A binder for this site on a CMP/dCMP-type deaminase domain-containing protein faces a mixed surface: helices and loops place hydrophobic side chains among histidines, arginines and lysines. Covering the greasy groups must be reconciled with finding partners for the polar ones.

Target sequence: MMLDYALEKCREIPYVKHRQRVYSVITDKRGRIISESQNMYGKTHPVQKRYSLKAGLSDLRCEMHSELRSIILSKGKGYRIYVARVGADGRPLDAYPCPTCQMAINDHGKLKEVIVSIGK

Starting minibinder, 91 residues: GFKEFEKDLDIIFNFMDLLQAGLLKSPEEMERVAEEMAENGSPETKQYFRELVEALKEARPKSPEEMMYIAIKQLLKMAEKVVEADEEANN

Predicted complex (target, then binder):
Amino acid sequence: MMLDYALEKCREIPYVKHRQRVYSVITDKRGRIISESQNMYGKTHPVQKRYSLKAGLSDLRCEMHSELRSIILSKGKGYRIYVARVGADGRPLDAYPCPTCQMAINDHGKLKEVIVSIGK
Amino acid sequence: GFKEFEKDLDIIFNFMDLLQAGLLKSPEEMERVAEEMAENGSPETKQYFRELVEALKEARPKSPEEMMYIAIKQLLKMAEKVVEADEEANN
């Protein structure tokens, strides 16, 4: 089951306190993997840091969301997206796409199903 | 190519964070910041920023949410262009 695959890939992401572990997989209708990605934390650009400090914010963390990254890597292809999230202990957590990633899913136009892990 | 564009995604997401936070107050500020952030980016990344700035000036979005929508649409559009160019060069 592809969600189980995404959960296992998610567990392979090194745990860092205060960071989320999220993994996305895009498949075609037959279940073949088109693209996949974990979330990534990039370096804060010096311009972003300057603007954040000027606004009284301690920082703006650059998180590259797994869903958006997988969609870009899909090159406009794919039928279904799976999103998995795990906690520190590896248990599944709710992985509903954030508003930004929902916009990207909608704009892709071909992703007919969104399957997410659920926490209990 | 696509590989270089993919490596520059963190730069693009940093700019999107500024848009989402409402920290760029005018089209002129957006253009200046985009040029600064794209300075060492790939040609495709620089083109993304140029086209994004033009799209933002044209649409005159009234909220960070509209700006983010435009930025995401332009990103996906640019990714498609980069894929097409890369496939033509390799086929």
């Amino acid at each position: 089951m592809m969600l189980d695959y995404a959960l296992e890939k998610c567990r392979e992401i090194p745990y860092v306190k205060h960071r989320q572990r999220v993994y996305s997989v895009i498949t075609d209708k037959r279940g073949r993997i088109i693209s996949e990605s974990q979330n990534m934390y990039g370096k804060t650009h010096p311009v972003q840091k300057r603007y954040s400090l000027k606004a009284g914010l301690s920082d703006l963390r650059c998180e590259m969301h797994s869903e958006l990254r997988s969609i870009i890597l899909s090159k406009g292809k794919g039928y279904r997206i799976y999103v998995a999230r795990v906690g520190a202990d590896g248990r599944p957590l709710d992985a509903y796409p954030c508003p930004t990633c929902q916009m990207a899913i909608n704009d892709h136009g071909k992703l007919k199903e969104v399957i997410v892990s659920i926490g209990k | 190519g696509f590989k270089e564009f993919e490596k520059d995604l963190d730069i693009i997401f940093n700019f999107m964070d500024l848009l989402q936070a409402g920290l760029l107050k005018s089209p002129e500020e957006m253009e200046r910041v985009a040029e600064e952030m794209a300075e060492n980016g790939s040609p495709e990344t620089k083109q993304y920023f140029r086209e994004l700035v033009e799209a933002l000036k044209e649409a005159r979005p009234k909220s960070p949410e509209e700006m983010m929508y435009i930025a995401i649409k332009q990103l996906l559009k640019m990714a498609e262009k980069v894929v097409e160019a890369d496939e033509e060069a390799n086929n």

All structures and outcomes here are computed predictions, and real binding may differ. Each step makes replacements in the parent sequence, the best binder so far. Residues belong to the binder unless marked as the target's.

Problem: What do E29A and E36F in helix 2, with L75F in helix 4, do?

Solution: They are predicted to be severely damaging. Originally, E29 hydrogen-bonds to target Y51, E36 forms a salt bridge with target R50, and L75 touches target I72. The variant cannot be placed reliably, perhaps because neither alanine nor phenylalanine can supply those polar links.

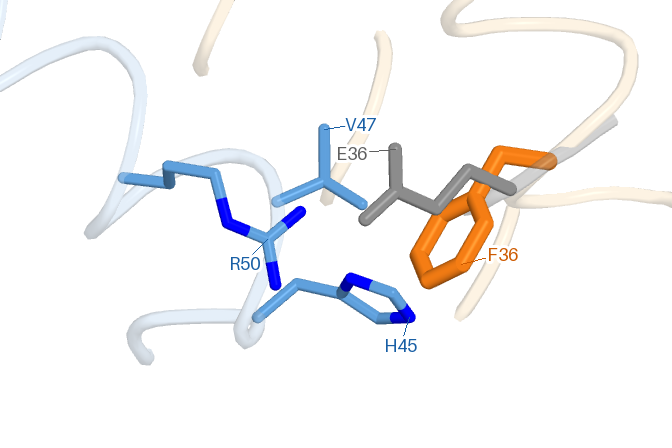
E36F near target H45, V47 and R50, with the old side chain gray, the new one orange and target residues blue. These views use one predicted model apiece and draw its polar contacts as dashes; a bond that most other predictions lack is treated as absent in the text.

Problem: How do E6T and L9W in helix 1 fare with M37N in helix 2?

Solution: The modelled interaction gets weaker, and its geometry is uncertain. Threonine cannot reproduce E6's salt bridge with target R69, tryptophan may crowd target I72, and asparagine offers less nonpolar surface to target H45 and V47.

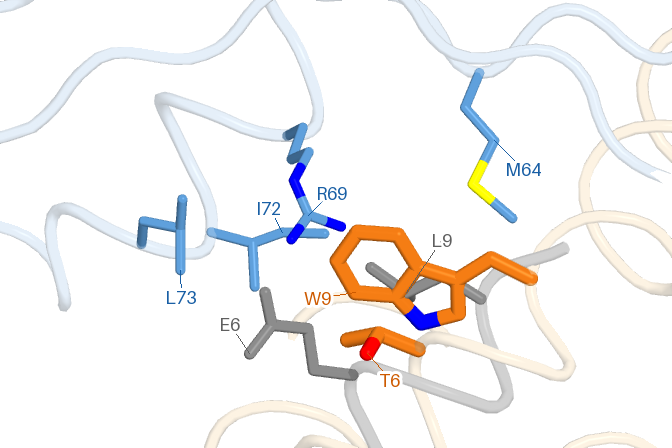
L9W and E6T beside target M64, R69, I72 and L73.

Problem: What follows from K73T and L76E in helix 4?

Solution: The pair is predicted to impair binding greatly. L76 lies against target D107, which K73 only grazes. No dependable arrangement emerges, but a glutamate beside that aspartate could be repelled.

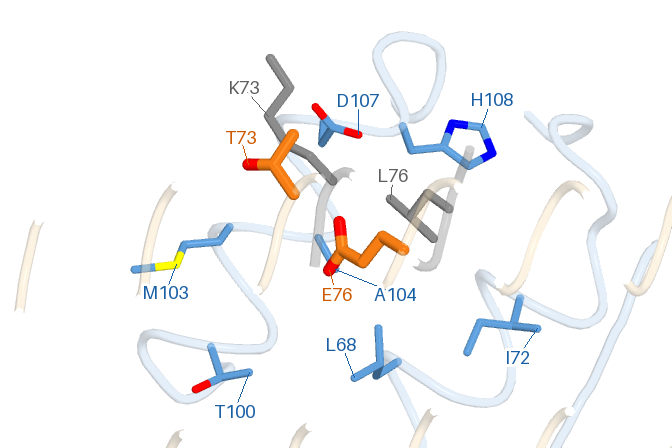
L76E and K73T, overlaid on the parent's placement, near target A104, D107 and H108.

Problem: What happens with D17N in helix 1 and A79N in helix 4?

Solution: This step is predicted to be advantageous, and both replacements enter the parent sequence. Position 17 trades its hydrogen bond to target Q48 for one to the backbone of target R61. Where alanine scarcely reached target I72, the longer N79 rests against it and hydrogen-bonds to its backbone. Either amide could be responsible.

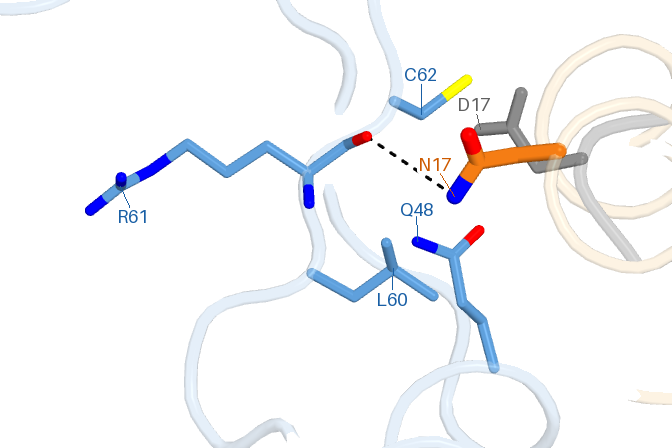
D17N among target Q48, L60, R61 and C62.

Problem: How does the binder respond to N14D and N17D in helix 1, plus L76F?

Solution: They are predicted to be tolerated, without gain, so the parent sequence stays. D14 forms a salt bridge with target R61, D17 hydrogen-bonds to target Q48 and H65, and F76 additionally reaches target I71 and I72. Contacts lost by F2 and F13 may offset these additions.

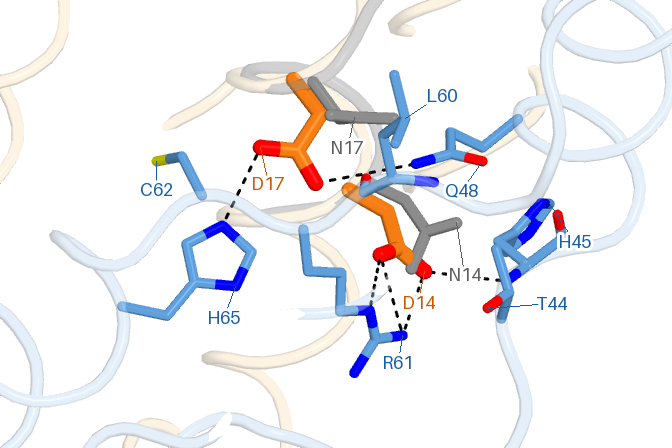
N14D and N17D with target H45, Q48, R61 and H65.

Problem: What about L9G, together with E65W and N79Y in helix 4?

Solution: The modelled interaction gets much weaker. Glycine gives up leucine's contact with target I72 and may loosen helix 1. Y79 still touches that isoleucine but lacks the backbone hydrogen bond, while W65 merely brushes target P99.

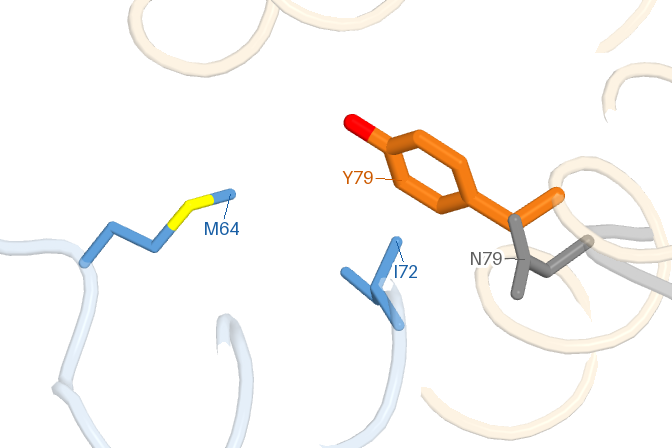
N79Y beside target M64 and I72.

Problem: What is the effect of M16V in helix 1 and L23I in the following loop?

Solution: Predicted binding is about unchanged, and neither is kept. I23 preserves contact with target Y51 and adds target A55, while V16 loses only a marginal touch on target L68. Elsewhere, E29's hydrogen bond to target Y51 disappears, suggesting that this bond is not indispensable.

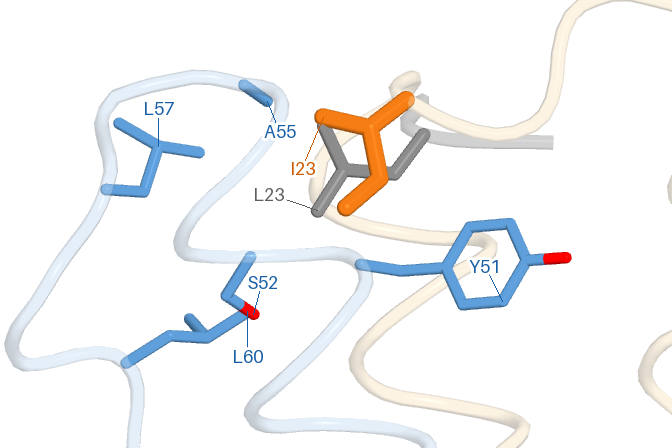
L23I near target Y51, A55 and L57.

Problem: How do L18Y in helix 1 and V83L in helix 4 turn out?

Solution: They are predicted to be highly damaging. L18 nestles against target Q48 and Y51, and V83 against target K75. Larger side chains may not fit there, though the variant's placement is too uncertain to tell.

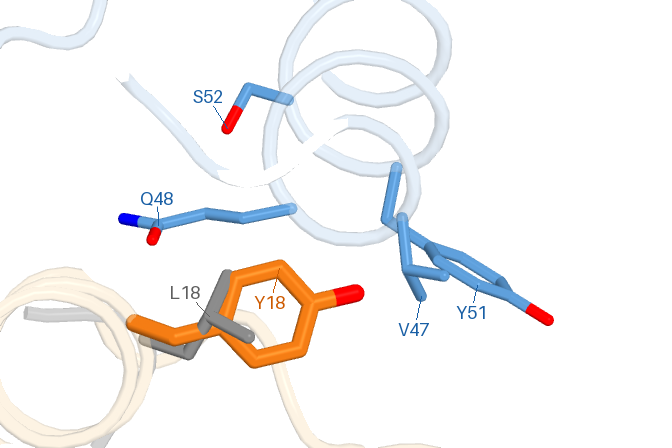
L18Y with target V47, Q48, Y51 and S52.

Problem: What results from F2V and E6Y in helix 1, with V83G?

Solution: A large loss of binding is predicted. V2 abandons the patch of target I72, L73 and K75 that phenylalanine covered. Y6 reaches part of it but forfeits the salt bridge to target R69, and G83 hardly meets target K75. A new salt bridge from D86 to that lysine apparently cannot compensate.

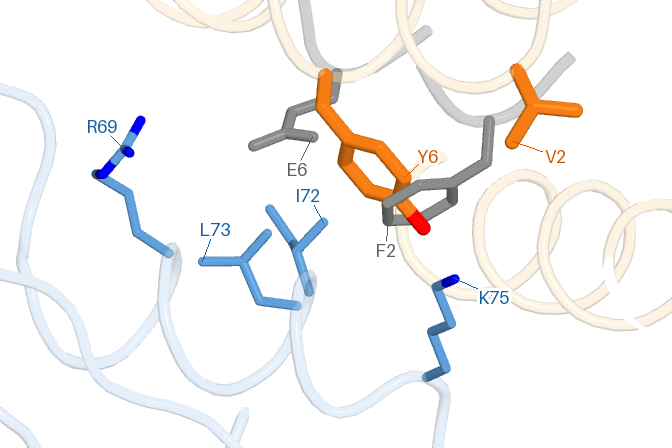
E6Y and F2V beside target R69, I72, L73 and K75.

Problem: What do F2E and L75M do together?

Solution: They are predicted to impair binding severely, leaving no trustworthy arrangement. Both original residues touch target I72. A carboxylate is probably a poor cover for that hydrophobic side chain, although methionine's share cannot be separated.

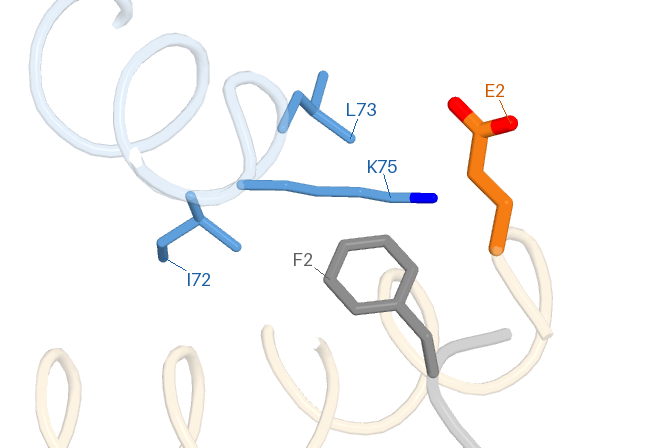
F2E, overlaid on the parent's placement, near target I72, L73 and K75.

Problem: How does V33I in helix 2 fare alongside N14Y and K73Y?

Solution: The combination is predicted to be damaging. Y14 keeps most of asparagine's contacts but loses the hydrogen bond to the backbone of target H45. I33 adds target V47, and Y73 only skims target M103. N79 also loses its backbone bond, but no single cause stands out.

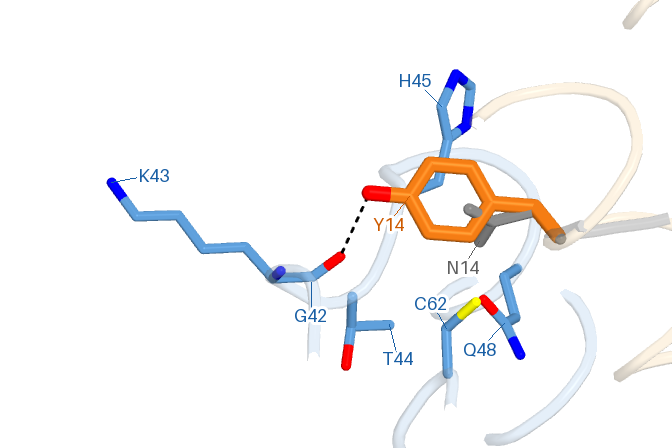
N14Y among target K43, H45, Q48 and C62.

Problem: What happens when helix 1 receives N17D, L18F and A21L?

Solution: The modelled interaction becomes far weaker. D17 touches target C62 in place of bonding to target R61, F18 shifts from target Y51 toward target V47, and L21 makes only glancing contacts. Taken with L18Y, this suggests that aromatic rings fit position 18 poorly.

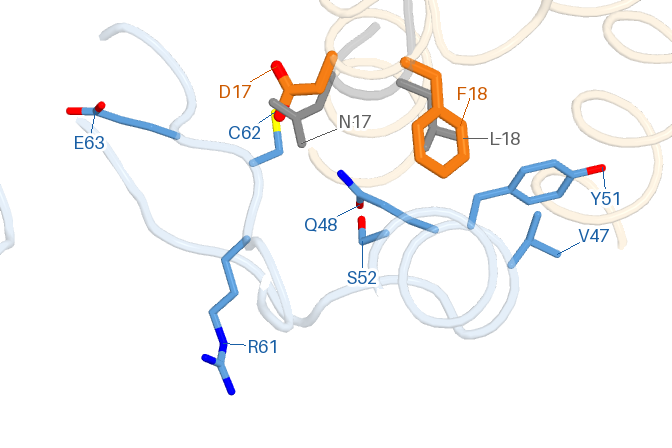
N17D and L18F near target V47, Q48, Y51 and C62.

Problem: What comes of F2Y, E29Q and E36N?

Solution: These are predicted to be strongly damaging. Y2 hydrogen-bonds to the backbone of target I72 but no longer packs against it or target L73. Q29 retains the hydrogen bond to target Y51, whereas neutral N36 loses the salt bridge to target R50. Reduced packing and lost charge pairing are both plausible causes.

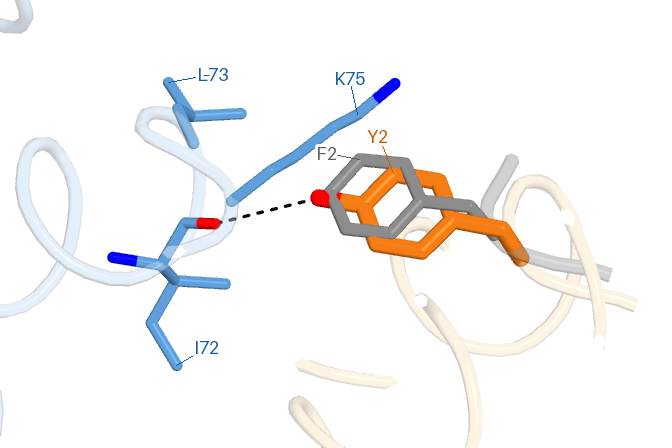
F2Y beside target I72, L73 and K75.

Problem: How does N17D fare with E39A in helix 2 and G41T in the next loop?

Solution: The modelled interaction gets stronger, and this becomes the parent sequence. D17 again hydrogen-bonds to target Q48 instead of target R61. Positions 39 and 41 have no steady target contact before or after. Elsewhere, I11 gains target H45, F13 gains target R69, and other contacts lapse, so the source of the benefit is unclear.

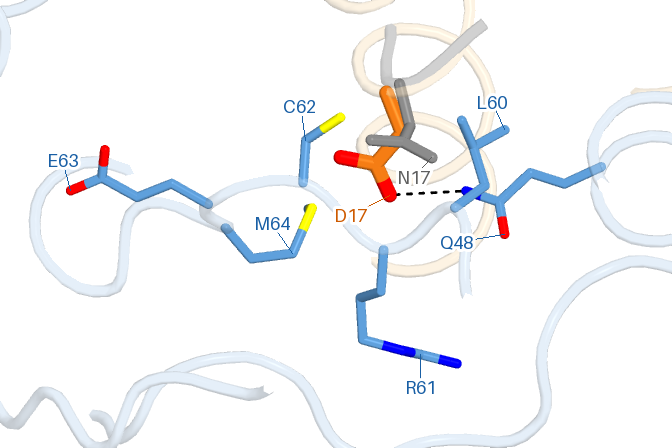
N17D among target Q48, L60, R61 and C62.

Problem: What do I11V and N14P in helix 1, with Q47E in helix 3, do?

Solution: They are predicted to improve binding, and all are carried forward. V11 still touches target H45. P14 loses the bond to that residue's backbone but stays against target H45 and Q48, while E47 makes no steady contact. In helix 4, M68 gains target C101 and Y69 hydrogen-bonds to target H108. Proline often bends helices and might adjust the fit, but its contribution is not isolated.

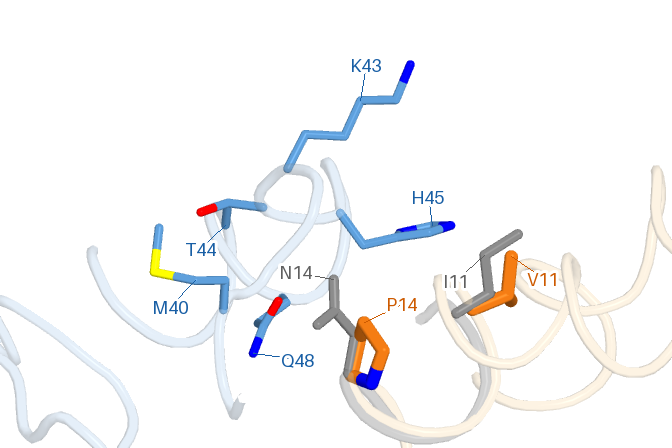
N14P and I11V near target K43, T44, H45 and Q48.

Problem: What follows from I72W and K73Y in the binder's helix 4?

Solution: Predicted binding drops sharply. The binder's I72 sits among target L68, C101 and A104. Tryptophan leaves target C101 and spreads onto target I72 and M103, perhaps because it is too bulky for the original niche. Y73 loses lysine's contact with target H108.

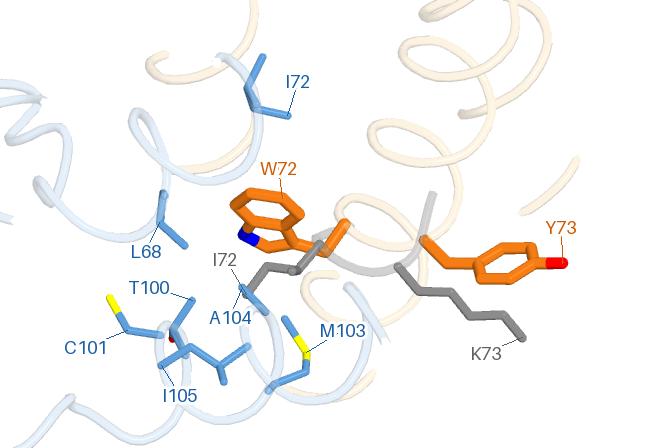
Binder I72W and K73Y with target L68, I72, C101, M103 and A104.

Problem: How do F13N in helix 1 and V33F affect the design?

Solution: They are predicted to impair binding greatly. F13 lies across target H65, L68 and R69, whereas asparagine turns to target M64 and the backbone of target E63. D10's salt bridge to target R69 also disappears. Since F33 still meets target Y51, losing the broad ring at position 13 seems the likelier cause.

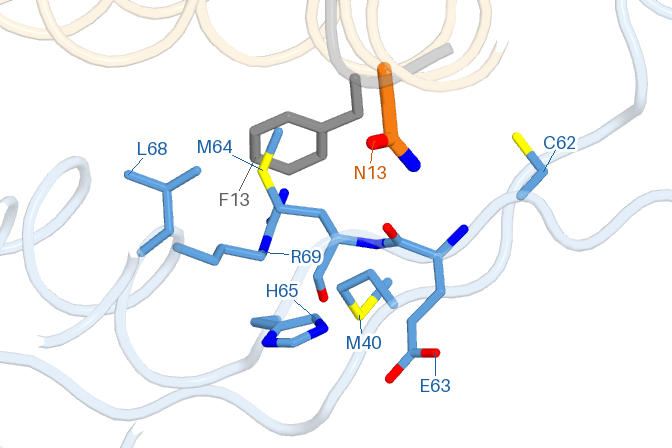
F13N among target E63, M64, H65, L68 and R69.

Problem: What happens when F13N accompanies Y69R and K73Y in helix 4?

Solution: The set is predicted to be severely damaging, and the binder has no reliable placement. Besides F13's ring and K73's contact with target H108, it removes Y69, which covers target T100, M103 and A104 and hydrogen-bonds to target D107 and H108. Flexible, charged arginine probably cannot fill both roles.

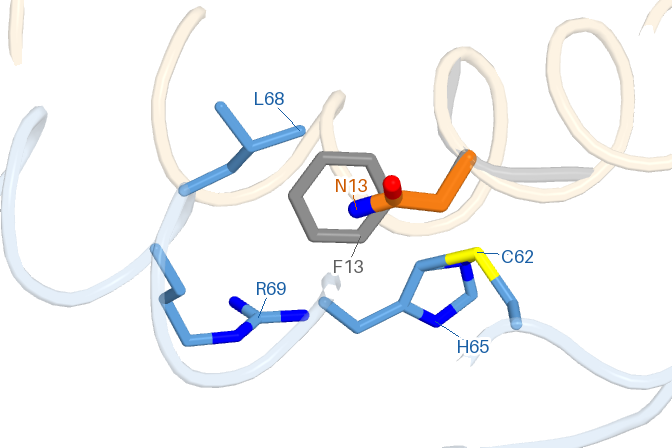
F13N, overlaid on the parent's placement, near target C62, H65, L68 and R69.

The best design carries I11V, N14P, E39A, G41T, Q47E and A79N, with position 17 back at aspartate. It is predicted to bind far better than the start, with a confidently modelled interface.

Final sequence: GFKEFEKDLDVIFPFMDLLQAGLLKSPEEMERVAEEMAANTSPETKEYFRELVEALKEARPKSPEEMMYIAIKQLLKMNEKVVEADEEANN

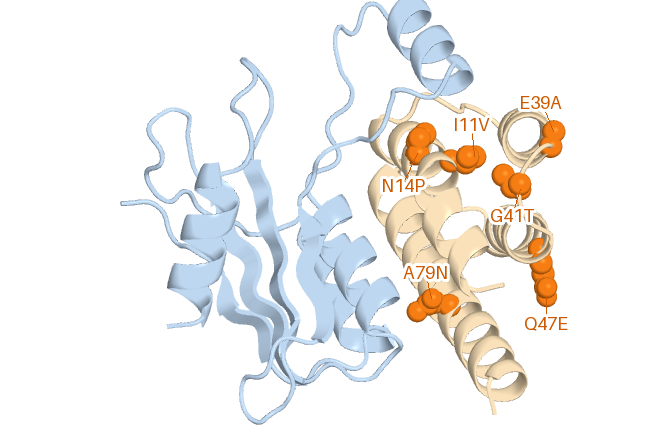
The final complex, with the target pale blue, the binder pale orange and side chains that differ from the start as orange spheres.

The predictions favor hydrophobic cover for the target helix running from H65 to L73, supplied by phenylalanines at binder positions 2 and 13 and aliphatic L9, I72 and L75, with N79 alongside. Around target Y51 they favor aliphatic side chains at 18, 23, 24 and 33. Compact V11 and P14 meet target H45, and Y69 offers both a ring and a hydroxyl to the target helix bearing A104 and H108.

The favored polar partners are largely acidic: E6 and D10 for target R69, D17 for target Q48 and H65, E36 for target R50, E80 for target K110 and E87 for target K77. The predictions argue against smaller or more polar residues at 2 and 13, aromatic bulk at 18 and 72, neutralizing 6 or 36, and an acid at 76 beside target D107. Because every step combines replacements, each single-position preference remains an inference.